The target was an ArsR family transcriptional regulator from Halobacteria, or possibly one domain of it. The binder was a nanobody of 123 residues, numbered here sequentially along its chain rather than by an antibody convention.

Target sequence: MSTSETVTSDTSPESGWEPVRELPPSAKLVAKVLEYNGSLTQSQLAEETLLPPRTVRYALSRLEEVGVVESRFSFADARKRIYSLTIE

Starting nanobody: QVQLQESGGGLVQAGGSLRLSCAASGRTSDLQSVGWFRQAPGKEREFVTAIIWDGDKTNYADSVKGRFTISRDNAKNTAYLQMNSLKPEDTAVYYCAGSTDYTWRREEQYDYWGQGTQVTVSS

Computed backbone of the complex, before any changes:
Amino acid sequence: MSTSETVTSDTSPESGWEPVRELPPSAKLVAKVLEYNGSLTQSQLAEETLLPPRTVRYALSRLEEVGVVESRFSFADARKRIYSLTIE
Amino acid sequence: QVQLQESGGGLVQAGGSLRLSCAASGRTSDLQSVGWFRQAPGKEREFVTAIIWDGDKTNYADSVKGRFTISRDNAKNTAYLQMNSLKPEDTAVYYCAGSTDYTWRREEQYDYWGQGTQVTVSS
Repeated sequence: MSTSETVTSDTSPESGWEPVRELPPSAKLVAKVLEYNGSLTQSQLAEETLLPPRTVRYALSRLEEVGVVESRFSFADARKRIYSLTIE
Repeated sequence: QVQLQESGGGLVQAGGSLRLSCAASGRTSDLQSVGWFRQAPGKEREFVTAIIWDGDKTNYADSVKGRFTISRDNAKNTAYLQMNSLKPEDTAVYYCAGSTDYTWRREEQYDYWGQGTQVTVSS
């Protein structure tokens, strides 16, 4: 049995991403767009992903269920709900 | 409110190096991200790099990866942009920006802006 210690550099930064592996492609895209941009609103996510708004909402729901994404209201504008990755 | 002040701009020959500073004052505990944007004459302002204020995470535009490094000094409430291997295409006014949100590249998510510092790279 080979040891996994010999390839630790390839797996460490992505350990929090495992729950995303089994999610739909739309959720994977939304997560990667958040990684690239930081926090975004649903409308900004629709712009960046080119997905329909309802598809973005579904993707966010799936990501929140597995704990990869969280939302909060923006400090600068409390009418804006923003989403961000919880994983590093 | 947060106030941001850039310094360190100037004229440098291609291939040279320059270090910009962004001093933050006021309610700096509100900052989540600090970044650098630049605007060349006749072009729209573009993202250069950003850092999470209370962490080590950074994000770089592809055009500057490997040449530019962002860092910060908590004791001085200052972010730095080390620019190496400068090219004439790097000529621009460089702006420091701060956000109370976790953000990288979208300038509209940055609430605080400095006045800008000119960087000119001659061939």

The site lay across the target's helical residues E35 to N37, Q44, E47 and E48, the loop from G38 to L40, and the strands and loops between R72 and E88. All structures and binding effects described here were computed, not measured. Each mutant was compared with the baseline, the best design up to that point. The first baseline was the starting nanobody, which had no reliably modelled position on the target.

The substitution K57->R, in the binder's CDR2, appeared detrimental to predicted binding. Arginine kept the positive charge and offered more hydrogen bond donors, but neither design settled into a dependable pose, so no contact could explain the decline. It was not kept.

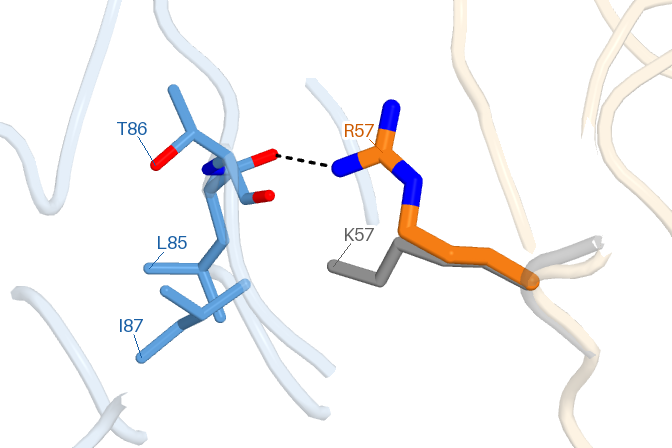
K57->R near target L85, T86 and I87, with the old binder laid onto the new pose, the old side chain gray, the new one orange and target residues blue. Here and below, any dashes link polar atoms that lie close in one sampled model; the description keeps to bonds found in a majority of the models.

The prediction for Y102->G, in CDR3, placed it about level with the baseline. Removing the entire aromatic side chain left the pose as uncertain as before, and the tyrosine stayed.

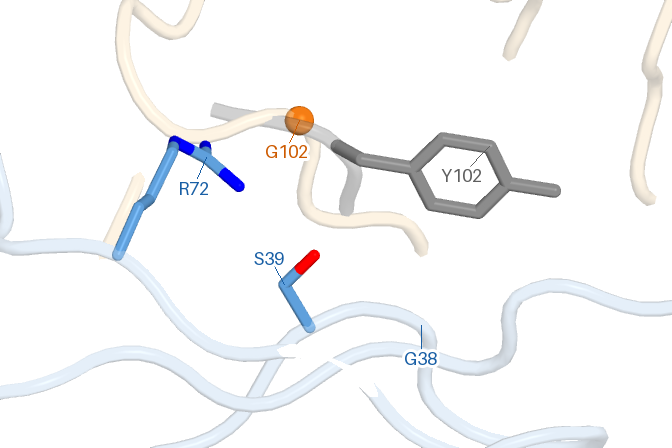
Y102->G with target G38, S39 and R72.

With N59->Q, in CDR2, the binder was expected to hold about as tightly as the baseline. The longer amide formed hydrogen bonds to the backbone of target E35 and Y36, where the asparagine had no reliable placement. These brought no clear advantage, and the substitution was dropped.

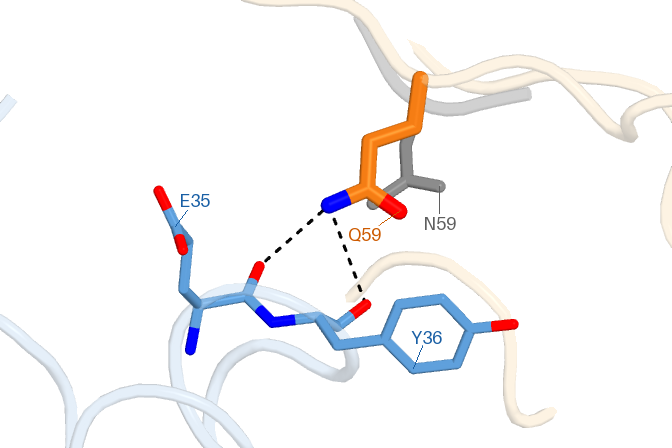
N59->Q with target E35 and Y36.

For K57->Y in CDR2 together with D101->V in CDR3, predicted affinity worsened. Two charges gave way to more hydrophobic side chains, but the pose remained unresolved and neither change could be singled out. Both were discarded.

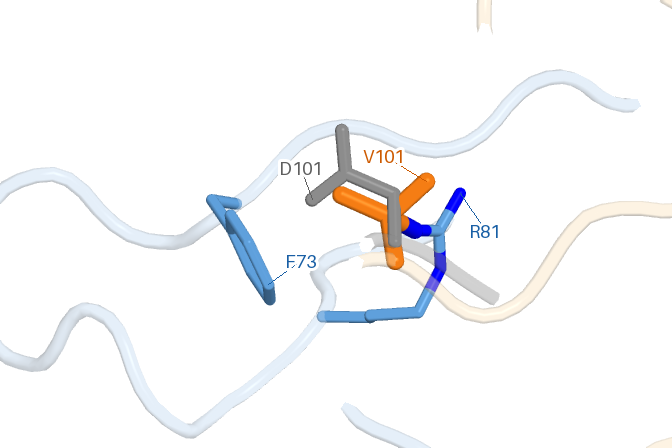
D101->V near target F73 and R81, with the old binder laid onto the new pose.

The CDR3 pair Y102->F and D111->P gave roughly unchanged predicted affinity. Binder F102 now rested against target G38 and S84, and its backbone hydrogen bonded to both the backbone and side chain of S39. P111 made no lasting contact. Despite this defined placement, the starting design remained the baseline.

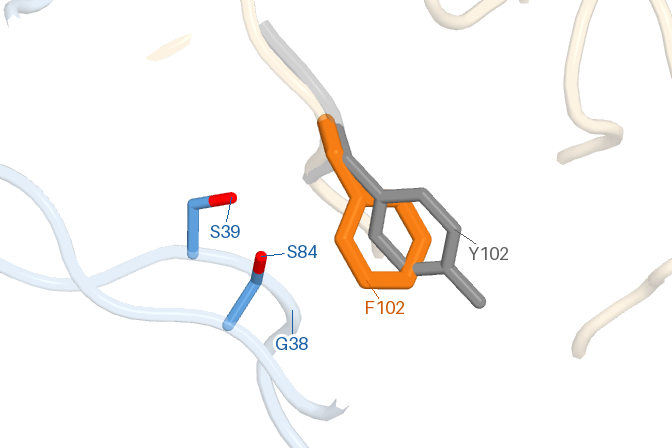
Y102->F with target G38, S39 and S84.

R105->S, in CDR3, appeared harmful to predicted binding. A long, positive side chain became a short, neutral one, but with no trustworthy pose on either side the cause could not be traced. The arginine was retained.

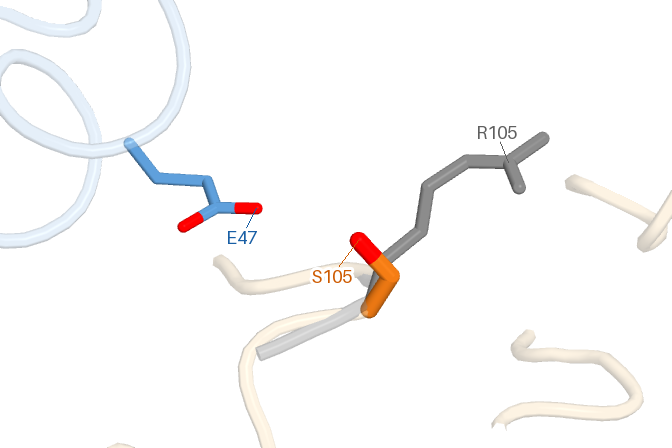
R105->S near target E47, with the old binder laid onto the new pose.

The prediction for D101->R put it below the baseline. This charge reversal in CDR3 also failed to yield a settled pose, so contacts offered no explanation. The aspartate stayed.

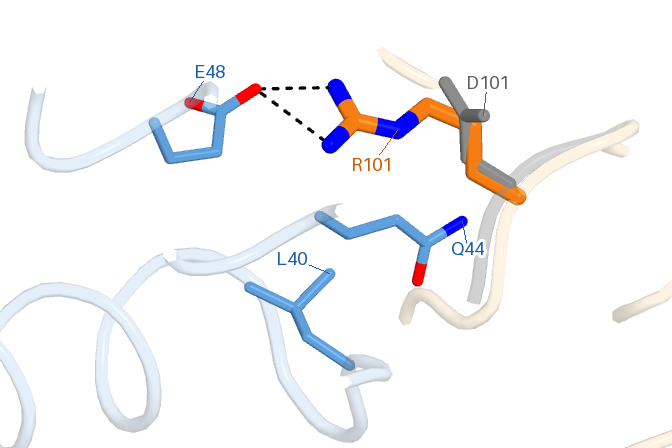
D101->R near target L40, Q44 and E48, with the old binder laid onto the new pose.

With K57->R and Y102->F combined, the binder was predicted to hold far more tightly. In place of an uncertain pose, binder R57 lay against target E88, while F102 packed on G38 and S84 and made its backbone hydrogen bonds to S39. K57->R had been unfavorable alone, and Y102->F neutral alongside D111->P, so their effects apparently depended on context. This double mutant became the baseline.

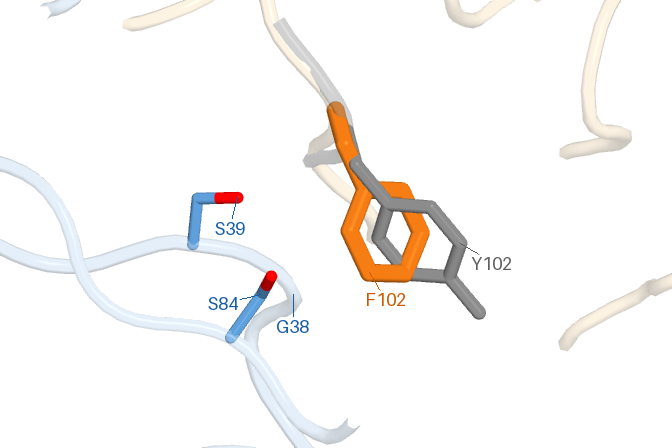
Y102->F with target G38, S39 and S84.

For D30->A in CDR1 together with Q109->N in CDR3, predicted affinity improved. Binder A30 packed on target F75, as the aspartate had. The shorter N109 kept the hydrogen bond to the S39 backbone and added one to Q44.

Other binder residues shifted too. D101 gained a salt bridge with target R72 but lost its bond to the F75 backbone, and F102 left S84. R106 moved from target L40 to Q44 and gained a salt bridge with E47. The new charge pairs may have helped, though neither substitution could be credited alone. Both were carried forward.

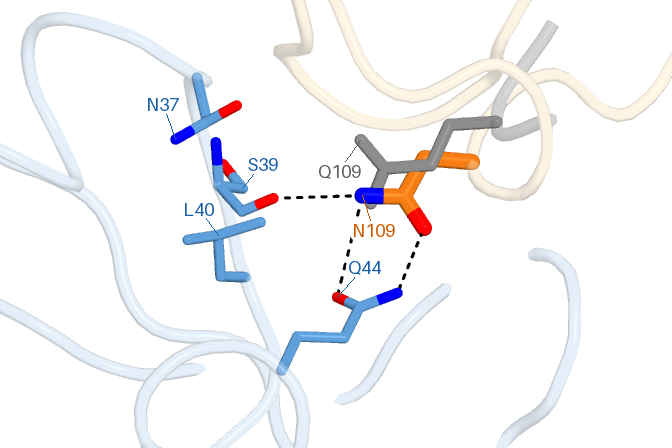
Q109->N with target N37, S39, L40 and Q44.

R106->H, in CDR3, gave a predicted loss of affinity. The arginine had packed on target N37 and Q44 and formed salt bridges with E47 and E48. Histidine, shorter and mostly uncharged, packed on L40, Q44 and E48 but made neither bridge. That loss probably outweighed a new backbone hydrogen bond between binder R105 and target N37, and the arginine was kept.

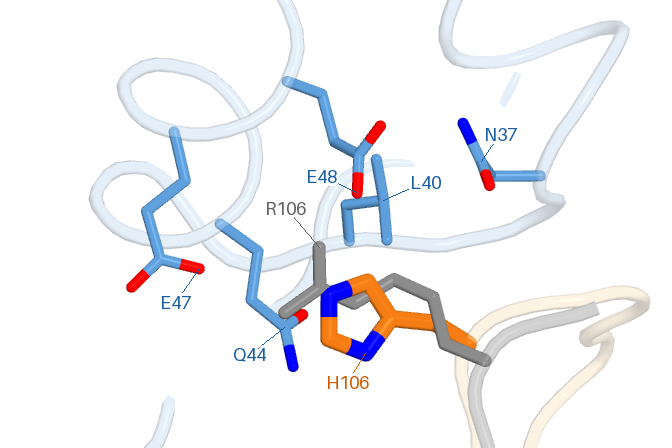
R106->H with target N37, L40, Q44, E47 and E48.

The CDR3 substitutions T100->P and W104->F appeared detrimental to predicted binding. Binder P100 extended the threonine's packing on target F75 to A76. F104 preserved the tryptophan's packing and backbone bond with N37 and also touched G38. Binder N59 and R105 gained bonds to the target backbone, but D101 lost its packing on S74 and F102 its packing on G38. With gains and losses mixed, the cause was unclear, and neither substitution was adopted.

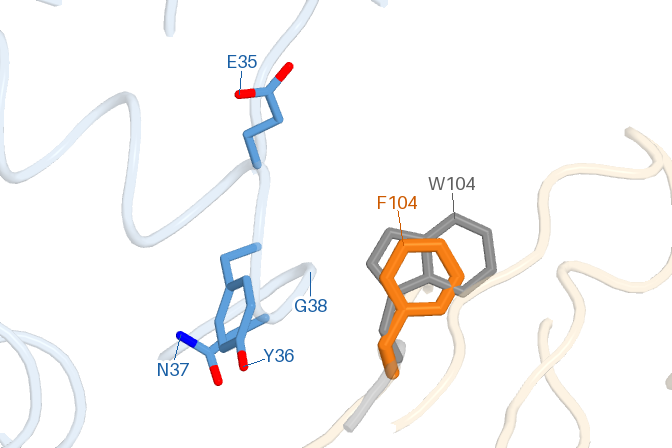
W104->F with target E35, Y36, N37 and G38.

The prediction for the reversion F102->Y placed it below the baseline. Tyrosine kept both backbone hydrogen bonds to target S39 but no longer packed on G38. The two residues differ by one hydroxyl, which suggested that in this pose the plain ring fitted better against the exposed backbone of the glycine. F102 stayed.

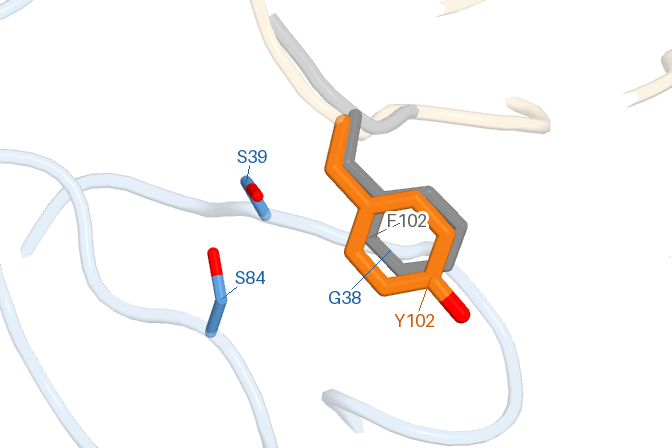
F102->Y with target G38, S39 and S84.

With E108->D, in CDR3, the binder was expected to hold more tightly. The glutamate had placed its negative charge close to target E47, whereas the aspartate, one methylene shorter, only grazed Q44. The gain most likely came from easing repulsion between like charges. This mutant became the baseline.

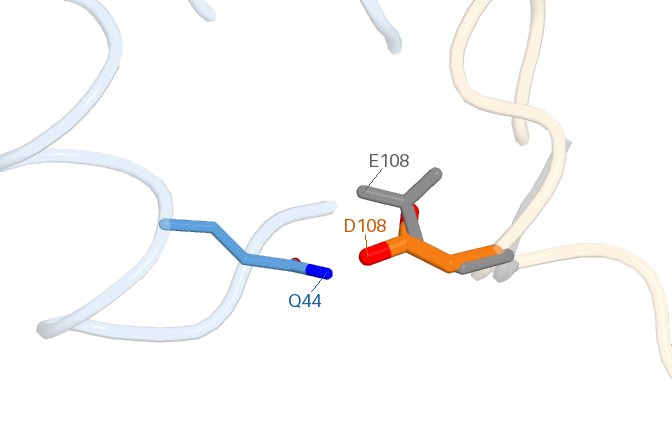
E108->D with target Q44.

For D111->T, in CDR3, predicted affinity improved. Both side chains merely brushed target A76, so any benefit was probably indirect. Binder D101 gained packing and a backbone hydrogen bond at target F75, while A30 and T100 lost contact with that residue, and R57 regained its packing on E88. The threonine was carried forward.

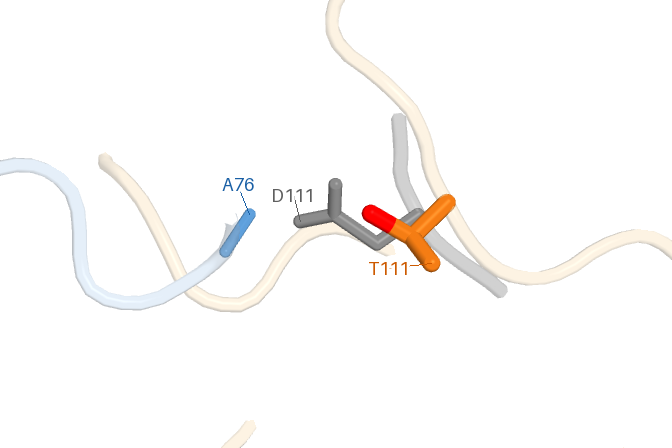
D111->T with target A76.

R57->H together with R106->K gave a large predicted loss of affinity. Binder H57 still lay against target E88. K106 kept the salt bridge with E48 but lost the one with E47 and packed on N37 instead of Q44. Binder D101 also lost its bridge to target R72. Lysine's single amino group may have been unable to span two carboxylates as arginine's broad guanidinium had, although the two substitutions were not separated. Neither was kept.

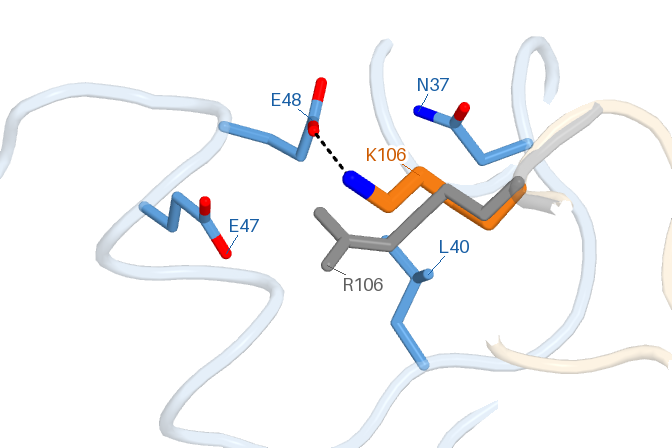
R106->K near target N37, L40, E47 and E48, with the old binder laid onto the new pose.

R57->A with R106->L appeared unfavorable for predicted binding. Binder A57 no longer reached target E88, and L106 packed on N37 and E48 with no charge to form salt bridges. Either loss could have contributed, and the result agreed with a preference for arginine beside the acidic helix. The baseline was unchanged.

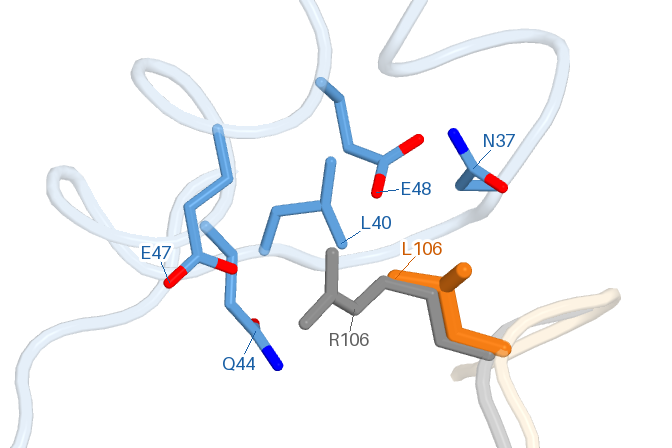
R106->L with target N37, L40, Q44, E47 and E48.

The prediction for T103->Y, in CDR3, put it below the baseline. The threonine had lightly touched target N37, G38 and S39. The tyrosine packed on S39, but binder N109 lost its bond to the S39 backbone and R57 lost contact with E88. The bulky ring may have displaced its neighbors, and it was not adopted.

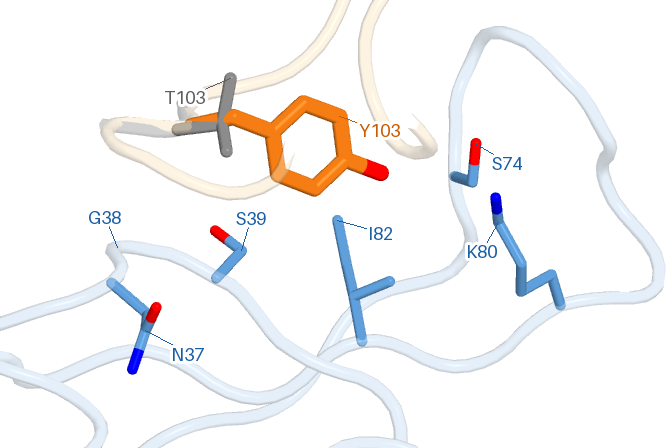
T103->Y with target N37, G38, S39, S74, K80 and I82.

With N109->R, the binder was expected to hold more loosely. Arginine kept the bond to the target S39 backbone and added one to its side chain, while binder T103 gained a bond to the N37 backbone. The link to target Q44 disappeared, however. Since the earlier glutamine had also lacked it, the short amide seemed best sized to join S39 and Q44. N109 was retained.

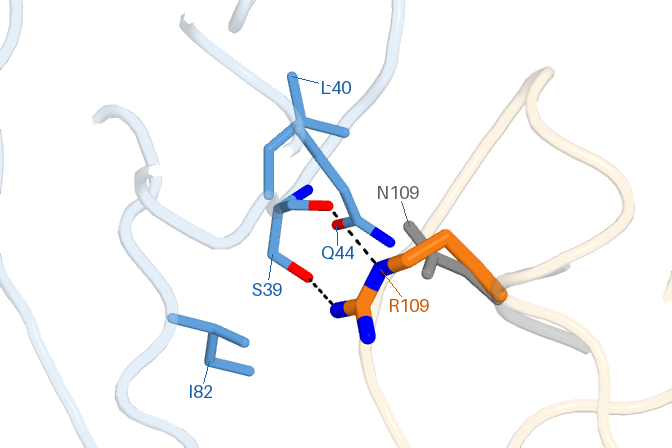
N109->R with target S39, L40, Q44 and I82.

For D101->S together with T103->K, predicted affinity worsened sharply, and the binder no longer had a reliable pose. Binder D101 had formed a salt bridge with target R72, hydrogen bonded to S74 and the backbone of F75 and A76, and packed on S74, F75 and I82. Serine lacked the charge for this network, while lysine added length and charge where T103 had only skimmed the target's N37 to S39 stretch. Either could have unsettled the interface, and both were discarded.

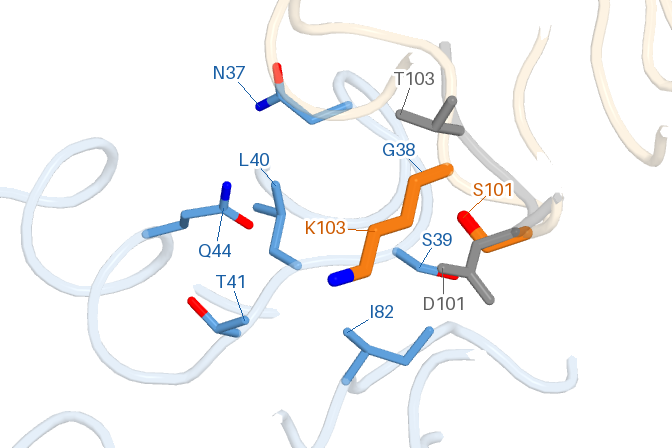
D101->S and T103->K near target N37 to T41, Q44 and I82, with the mutant laid onto the earlier design's pose.

The best design overall carried D30->A, K57->R, Y102->F, E108->D, Q109->N and D111->T. It was predicted to bind far better than the starting nanobody, through a confidently modelled interface.

Final nanobody: QVQLQESGGGLVQAGGSLRLSCAASGRTSALQSVGWFRQAPGKEREFVTAIIWDGDRTNYADSVKGRFTISRDNAKNTAYLQMNSLKPEDTAVYYCAGSTDFTWRREDNYTYWGQGTQVTVSS

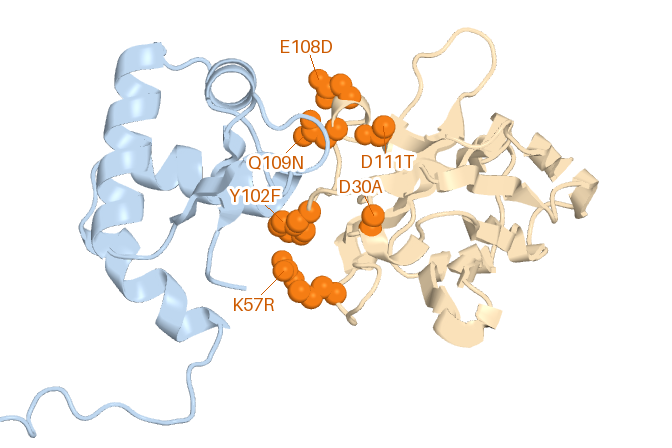
The whole final complex, with the target pale blue, the binder pale orange and side chains that differ from the start as orange spheres.

For this target, the predictions favored an interface carried mainly by CDR3, with a charge pair on either side: binder D101 against target R72 and the S74 to A76 loop, and binder R106 against E47 and E48. Between them, they favored phenylalanine at 102, packed on G38 with its backbone bonded to S39, and asparagine at 109, linking S39 to Q44. Binder W104 lay along target N37 and G38, R105 packed on and hydrogen bonded to Y36, and R57 from CDR2 rested on E88, although the side chains at 104 and 57 were never varied alone in this pose.

At the margins, the predictions preferred aspartate to glutamate at binder position 108 and threonine to aspartate at 111. They argued against a long acidic side chain near target E47, a hydroxyl on the ring at 102, bulk at 103, a long side chain at 109, and giving up D101, R105 or R106. New contacts were often of no predicted benefit when they came at the cost of established ones.